The site on YjbL, a UPF0738 family protein from Bacillus subtilis, poses a problem of mixed chemistry. Its strands expose aliphatic and aromatic side chains, but acidic residues and polar backbone groups lie close by, and a binder has to cover the first kind of surface while accommodating the second. The designs here are a ranked series of variants of a 66-residue helical minibinder. Every structure and binding effect described is computed, not measured.

Target sequence: MQNRIEILNATLSDDQLRLACQTEGNEAERKPSGQMLVDSDHFAFVYILELADSFEYVIIKEHVWPELKQAHAQKIPVVLEAGDQTIELAGLHEELEYLLENIKDNANYGEEMEEKVKRVFL

Starting binder: SVYEILRELDRLRKKYKHIPLVNDPIPEFQNILLYVEDESQAPQLQKDFDEFLEKLKAALEEAAKQ

Here is the predicted structure of the unmutated complex.
Amino acid sequence: MQNRIEILNATLSDDQLRLACQTEGNEAERKPSGQMLVDSDHFAFVYILELADSFEYVIIKEHVWPELKQAHAQKIPVVLEAGDQTIELAGLHEELEYLLENIKDNANYGEEMEEKVKRVFL
Amino acid sequence: SVYEILRELDRLRKKYKHIPLVNDPIPEFQNILLYVEDESQAPQLQKDFDEFLEKLKAALEEAAKQ
């Protein structure tokens, strides 16, 4: 059973970028994995959360990318607000830097993904 | 398990992050992995991962010729 946490909006302050989502009242403890992947078919960065015997995908689509770019430029911590939990997405900026470099000039991601990323981040 | 494949993909990406690959198989496999819905799909995902590993090996060998 896979849970996908889609980010509804982001609020940038001086000390954090807060990602808002809609989750069920799930009490499972969520831990940041430090791993982020790319969904090049649906144009999202996907941060992985770890649970005891499973994982969750935090889906960061294009409407969030402008705020993410701003946070990334200053390495402002990115946090997820999931019900009663607030979870820092540790390692996100390092993963994002790697992914942006990997996508740049990489036709294997597809032209549209590359263009969208370049438009916002590069 | 799906979890083990996620961890192995992370290791491989970081191990080879400095090697530009012409036929980079990572983007396609990421798309496959991200839409696995539960552990019942793990046997098929393992087959997809084995194919990905063969493609990665071929891409690394091609890069070594450069």

Each round edits the parent, meaning the best design so far, and is judged against it.

## Round 1: p.Leu6Val/p.Leu34Tyr

With p.Leu6Val/p.Leu34Tyr, the binder is predicted to bind far less readily. In the parent, Leu6 rests on target Phe55, and Leu34 sits among target Leu37, Asp39, Val46 and Tyr57. The variant has no reliable placement. Shortening one leucine or swapping the other for a bulky phenol could spoil the fit, but the effects cannot be separated.

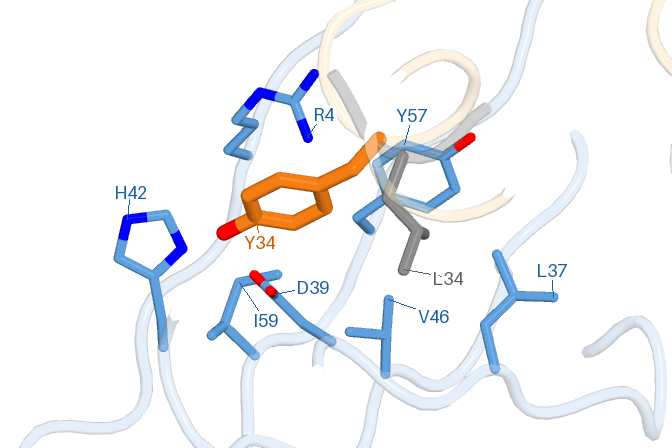
Binder p.Leu34Tyr near target Leu37, Asp39, Val46 and Tyr57, with the old side chain gray, the new one orange and target residues blue. Throughout, dashed lines are the polar contacts of just the one model drawn; the text goes by what most predictions agree on, which may be fewer bonds.

## Round 2: p.Leu6Ala/p.Asp24Ser

In the modelled complex, p.Leu6Ala/p.Asp24Ser greatly reduces affinity. The parent's loop residue Asp24 hydrogen-bonds to target Asn106 and lies against Asn108, while its Leu6 covers target Phe55. Trimming both may weaken two separate footholds, though no dependable pose emerges to check this.

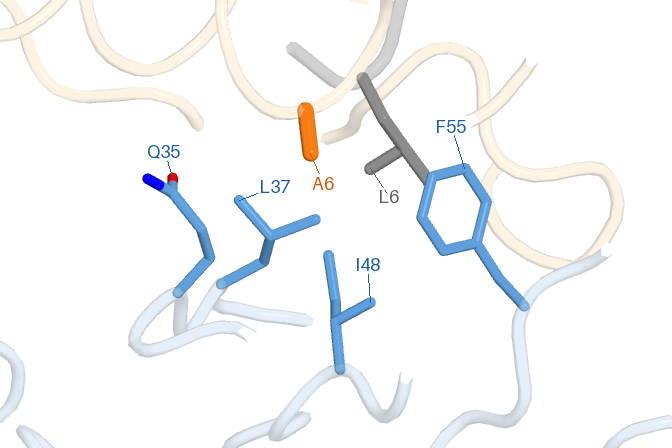
Binder p.Leu6Ala beside target Gln35, Leu37, Ile48 and Phe55.

## Round 3: p.Val2Leu/p.Asp24Ser

The computed verdict on p.Val2Leu/p.Asp24Ser is a large loss. Binder Val2, at the start of helix 1, also touches target Phe55 in the parent, and again the variant cannot be placed with confidence. Ser24 is common to two failures, which casts suspicion on it without isolating it.

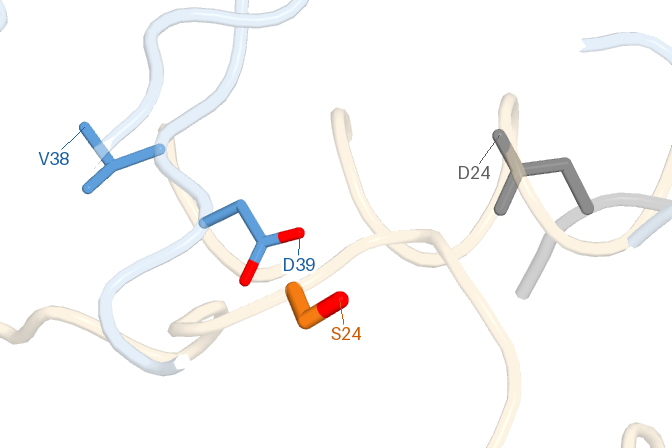
Binder p.Asp24Ser with target Val38 and Asp39, the old binder overlaid on the new pose.

## Round 4: p.Leu34Phe/p.Glu37Thr

The pair p.Leu34Phe/p.Glu37Thr is a predicted loss for binding. On helix 2, binder Phe34 keeps most of leucine's neighbours but trades target Tyr57 for Val38. In the following loop, Thr37 loses the backbone hydrogen bond that glutamate made with target Gln2. Either the ring's shape or the lost pairing could be responsible.

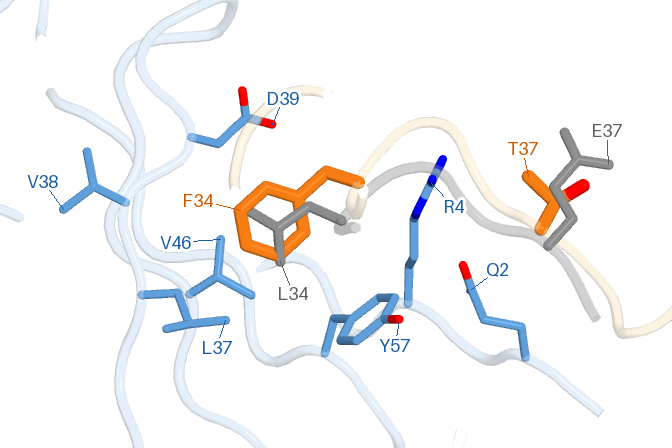
Binder p.Leu34Phe/p.Glu37Thr among target Gln2, Arg4, Val38 and Tyr57.

## Round 5: p.Asp50Glu

Built into the parent, p.Asp50Glu roughly preserves predicted binding. Neither acid makes a lasting target contact from this helix 3 position, so an extra methylene plausibly matters little. Binder Tyr3 changes partners, without evident benefit, and the starting design remains the parent.

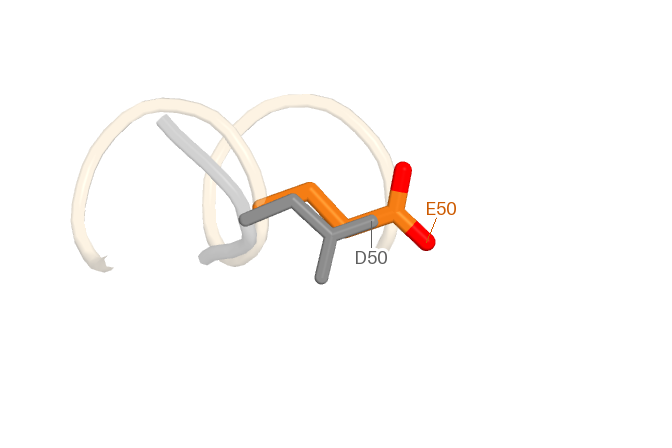
Binder p.Asp50Glu, with no target residue near enough to draw.

## Round 6: p.Asp24Ser/p.Asn31Lys

Introduce p.Asp24Ser/p.Asn31Lys and predicted binding declines steeply. The parent's Asn31, on helix 2, hydrogen-bonds to target Ser40 and Asp41. Lysine might seem suited to an acidic neighbour, but it cannot reproduce a short amide's geometry. With no trustworthy pose and Ser24 present again, the blame stays unassigned.

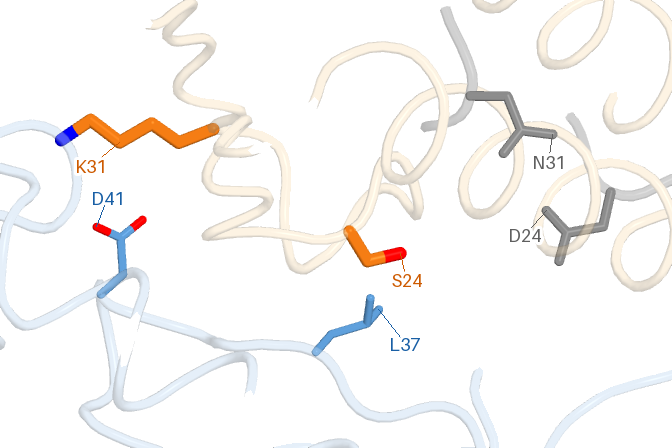
Binder p.Asp24Ser/p.Asn31Lys with target Leu37 and Asp41, the old binder overlaid on the new pose.

## Round 7: p.Gln30Tyr/p.Val36Thr

Carrying p.Gln30Tyr/p.Val36Thr, the binder is expected to bind far less readily. In the parent, Gln30 lies on target Leu37 and hydrogen-bonds to Tyr109 and the Val38 backbone, whereas binder Val36 only grazes target Gln2. A ring crowding the glutamine's niche is a plausible cause, but the variant yields no settled pose.

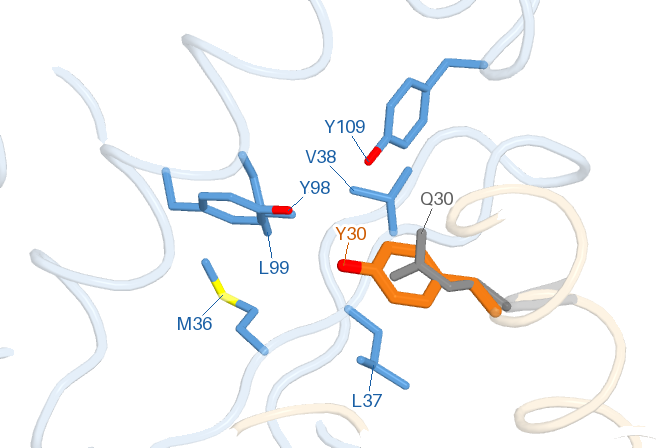
Binder p.Gln30Tyr near target Leu37, Val38 and Tyr109.

## Round 8: p.Leu9Phe

The edit p.Leu9Phe is a predicted gain for binding and is carried forward. Local contacts do not explain it, since Leu9 on binder helix 1 packs against target Leu37 and the new ring only brushes it. The effect may be indirect: binder Lys14 now reaches target Tyr98, and binder Leu33 meets target Leu37.

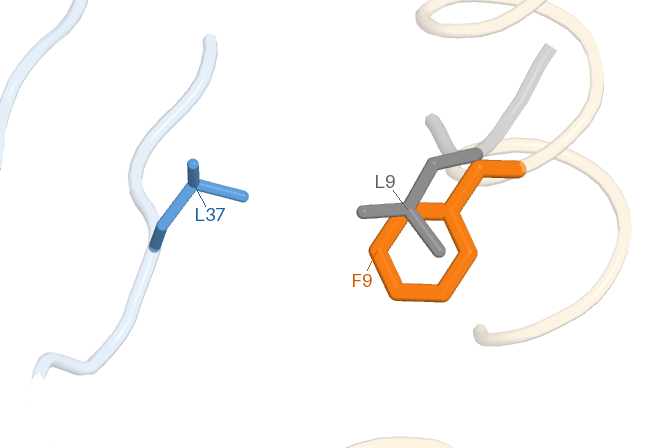
Binder p.Leu9Phe beside target Leu37.

## Round 9: p.Leu6Ala/p.Gln30Ala

For p.Leu6Ala/p.Gln30Ala, the computed verdict is a loss. Binder Ala6 still touches target Phe55, and binder Ala30 still touches target Leu37, but the hydrogen bonds to target Val38 and Tyr109 disappear. A methyl cannot replace those amide interactions, which may account for the decline.

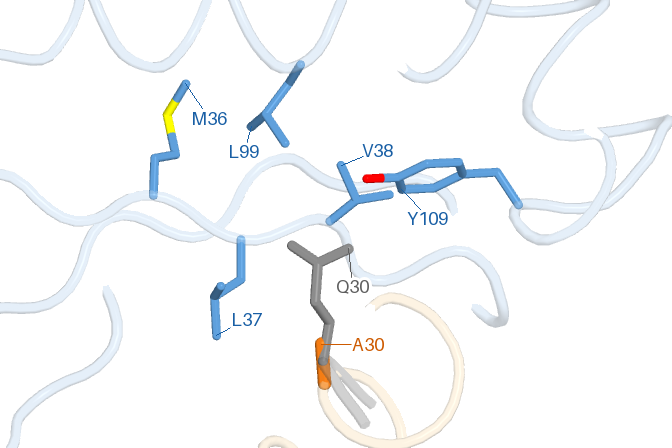
Binder p.Gln30Ala near target Leu37, Val38 and Tyr109.

## Round 10: p.Leu6Ala/p.Asp10Leu

Together, p.Leu6Ala/p.Asp10Leu are a gain for modelled binding, and both enter the parent. Asp10 on binder helix 1 had put a negative charge near target Glu95. Leu10 removes it and spreads over target Gln35, Leu37 and Phe55. The pose shifts, and binder Arg7 joins Ala6 against target Phe55. Relieved repulsion and added nonpolar burial are likely contributors, although neither edit is tested alone.

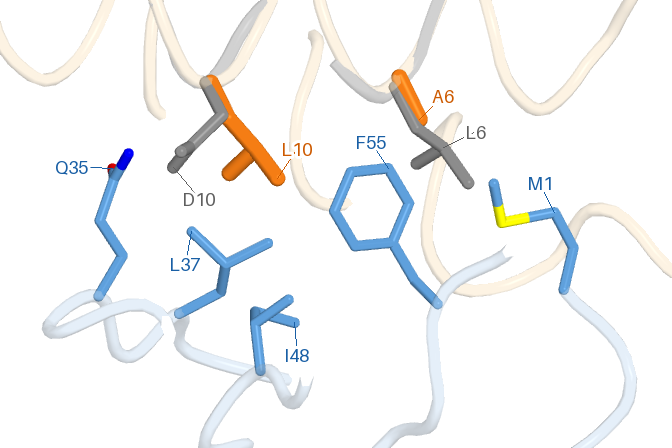
Binder p.Leu6Ala/p.Asp10Leu with target Gln35, Leu37 and Phe55, the old binder overlaid on the new pose.

## Round 11: p.Asp38Ser

Placed in this parent, p.Asp38Ser leaves predicted binding about level and is not kept. The binder's loop aspartate has no stable partner, and serine merely skims target Met1, consistent with a peripheral position.

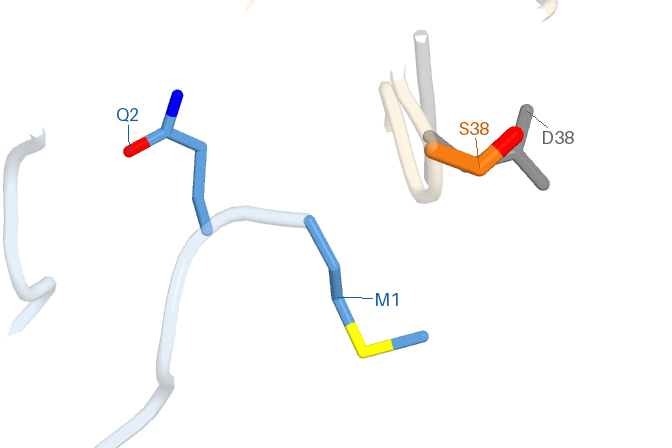
Binder p.Asp38Ser near target Met1 and Gln2.

## Round 12: p.Leu10His

Make p.Leu10His and you get no real shift in predicted binding. Binder His10 gives up packing on target Gln35 and Leu37, but lies against Ile48, Phe55 and Tyr57 and hydrogen-bonds to the last. The position may therefore need bulk without negative charge more than leucine specifically. Leu10 stays.

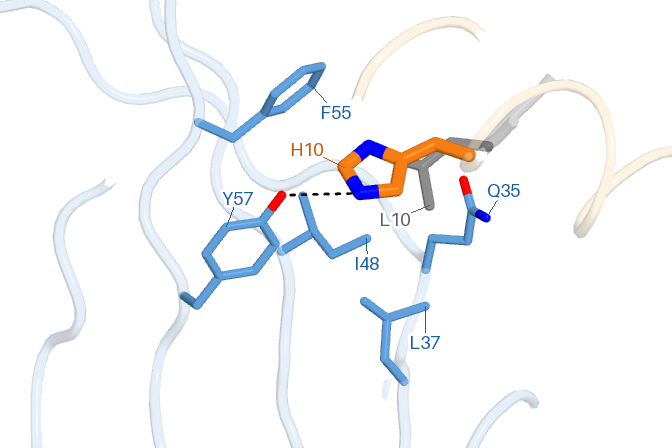
Binder p.Leu10His among target Gln35, Ile48, Phe55 and Tyr57.

## Round 13: p.Arg13Thr

With p.Arg13Thr, the binder is predicted to bind much as before. On binder helix 1, Arg13 forms a salt bridge with target Glu95 and hydrogen bonds to Gln35 and the Met36 backbone, while threonine holds no steady contact. New contacts from binder Asn23 to target Tyr98 and Asn102 may compensate, or arginine's bonds may barely repay the cost of shedding water. Arg13 is retained.

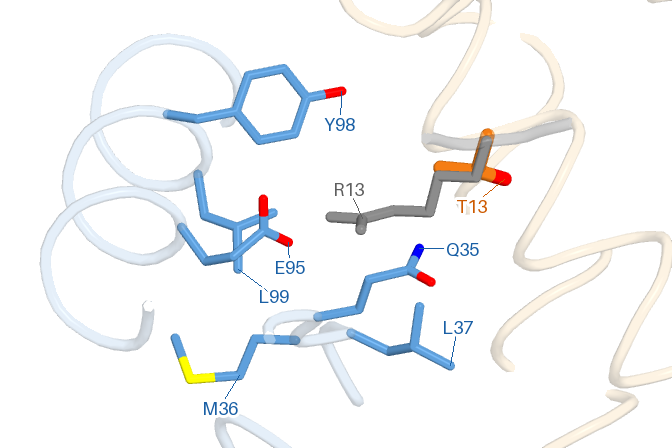
Binder p.Arg13Thr near target Gln35, Met36 and Glu95.

## Round 14: p.Tyr35Ala

In the modelled complex, p.Tyr35Ala enhances affinity, and the variant becomes the parent. Tyr35, at the end of binder helix 2, had hydrogen-bonded to target Asp39 and His42, whereas alanine scarcely reaches target Met1. Binder Gln30 also gains packing against target Val38. Perhaps the ring cost more in crowding or desolvation of this polar patch than its bonds returned.

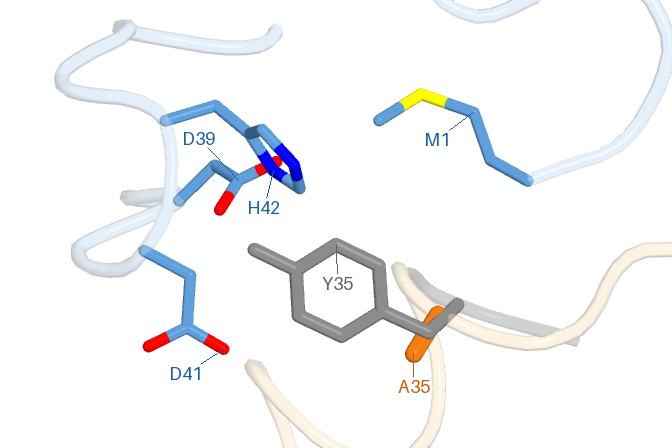
Binder p.Tyr35Ala with target Met1, Asp39, Asp41 and His42.

## Round 15: p.Asp38Thr

The computed verdict on p.Asp38Thr is neutral, so the parent stands. Binder Asp38 only grazes target Gln2, and threonine finds no lasting partner. As with serine, removing this loop charge appears unimportant.

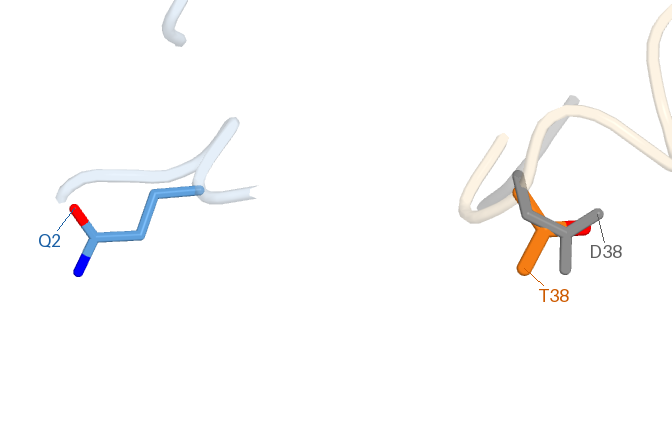
Binder p.Asp38Thr beside target Gln2.

## Round 16: p.Lys17Ile/p.Pro27Asn

The pair p.Lys17Ile/p.Pro27Asn is a loss for predicted binding. In the binder loop, Ile17 still touches target Tyr98 but loses the backbone hydrogen bond to it and lysine's salt bridge with target Glu95. Binder Asn27 keeps proline's contacts with target Asn108 and Tyr109 and even adds a hydrogen bond. The lost charge, or lost rigidity in helix 2, may outweigh that addition.

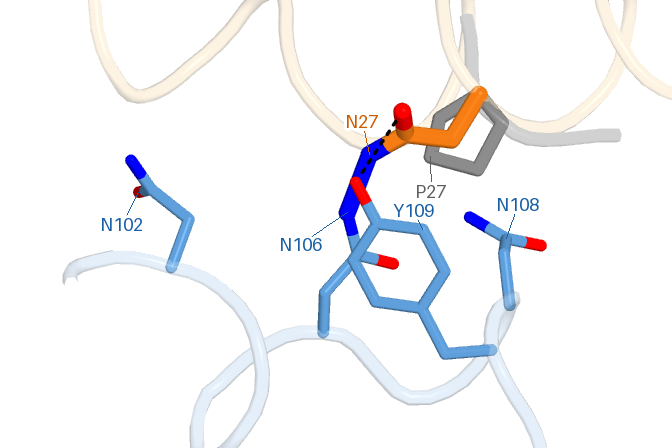
Binder p.Pro27Asn near target Asn106, Asn108 and Tyr109.

## Round 17: p.Arg7Met

Engineered into the parent, p.Arg7Met preserves expected binding and is not adopted. Both side chains reach from binder helix 1 onto target Phe55, suggesting that this contact depends on the aliphatic stretch more than on charge.

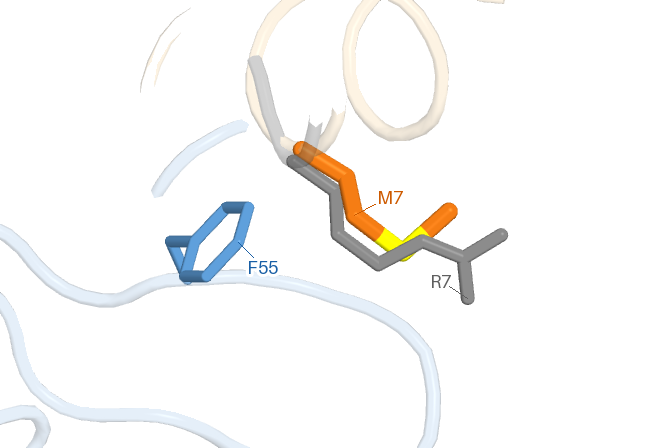
Binder p.Arg7Met beside target Phe55.

## Round 18: p.Arg13Phe

Introduce p.Arg13Phe and predicted binding hardly moves. Binder Phe13 replaces arginine's polar bonds with packing against target Leu37 and Tyr98. Since threonine is tolerated too, the position seems permissive, and the parent is unchanged.

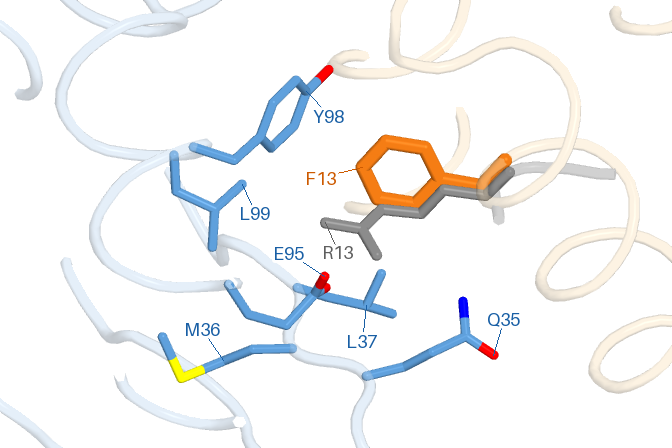
Binder p.Arg13Phe near target Leu37, Glu95 and Tyr98.

## What the target asks of a binder

The best design is the round 14 variant, p.Leu6Ala/p.Leu9Phe/p.Asp10Leu/p.Tyr35Ala relative to the start. It ranks far above the start in predicted binding, and its interface is modelled with confidence.

Final binder: SVYEIAREFLRLRKKYKHIPLVNDPIPEFQNILLAVEDESQAPQLQKDFDEFLEKLKAALEEAAKQ

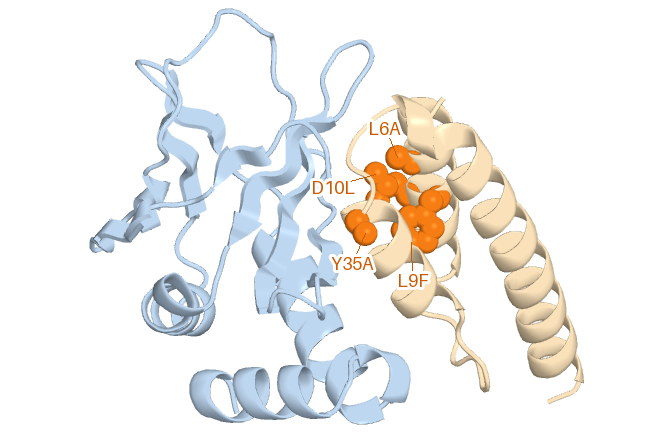
The final complex, with the target pale blue, the binder pale orange and side chains that differ from the start as orange spheres.

The predictions favor nonpolar cover from binder helix 1 over target Leu37, Ile48 and Phe55. Binder Tyr3, Ala6, Arg7, Phe9 and Leu10 supply it, with an aromatic ring preferred to leucine at 9, arginine or methionine at 7, and leucine or histidine at 10. On helix 2 they favor keeping Pro27, the amides Gln30 and Asn31, and aliphatic Leu34, followed by a small residue at 35. In the binder loop, Lys17 offers a positive charge to target Glu95. Support for keeping residues 17, 27, 30, 31 and 34 comes only from contacts and paired edits.

With the same caution, the predictions disfavor an acid at binder position 10, aromatic rings at 30 or 34, and serine at 24. Positions 13, 38 and 50 tolerate the substitutions tried. Binder Arg13 and Tyr35 both look well bonded, yet the predictions are indifferent to losing the first and favor losing the second.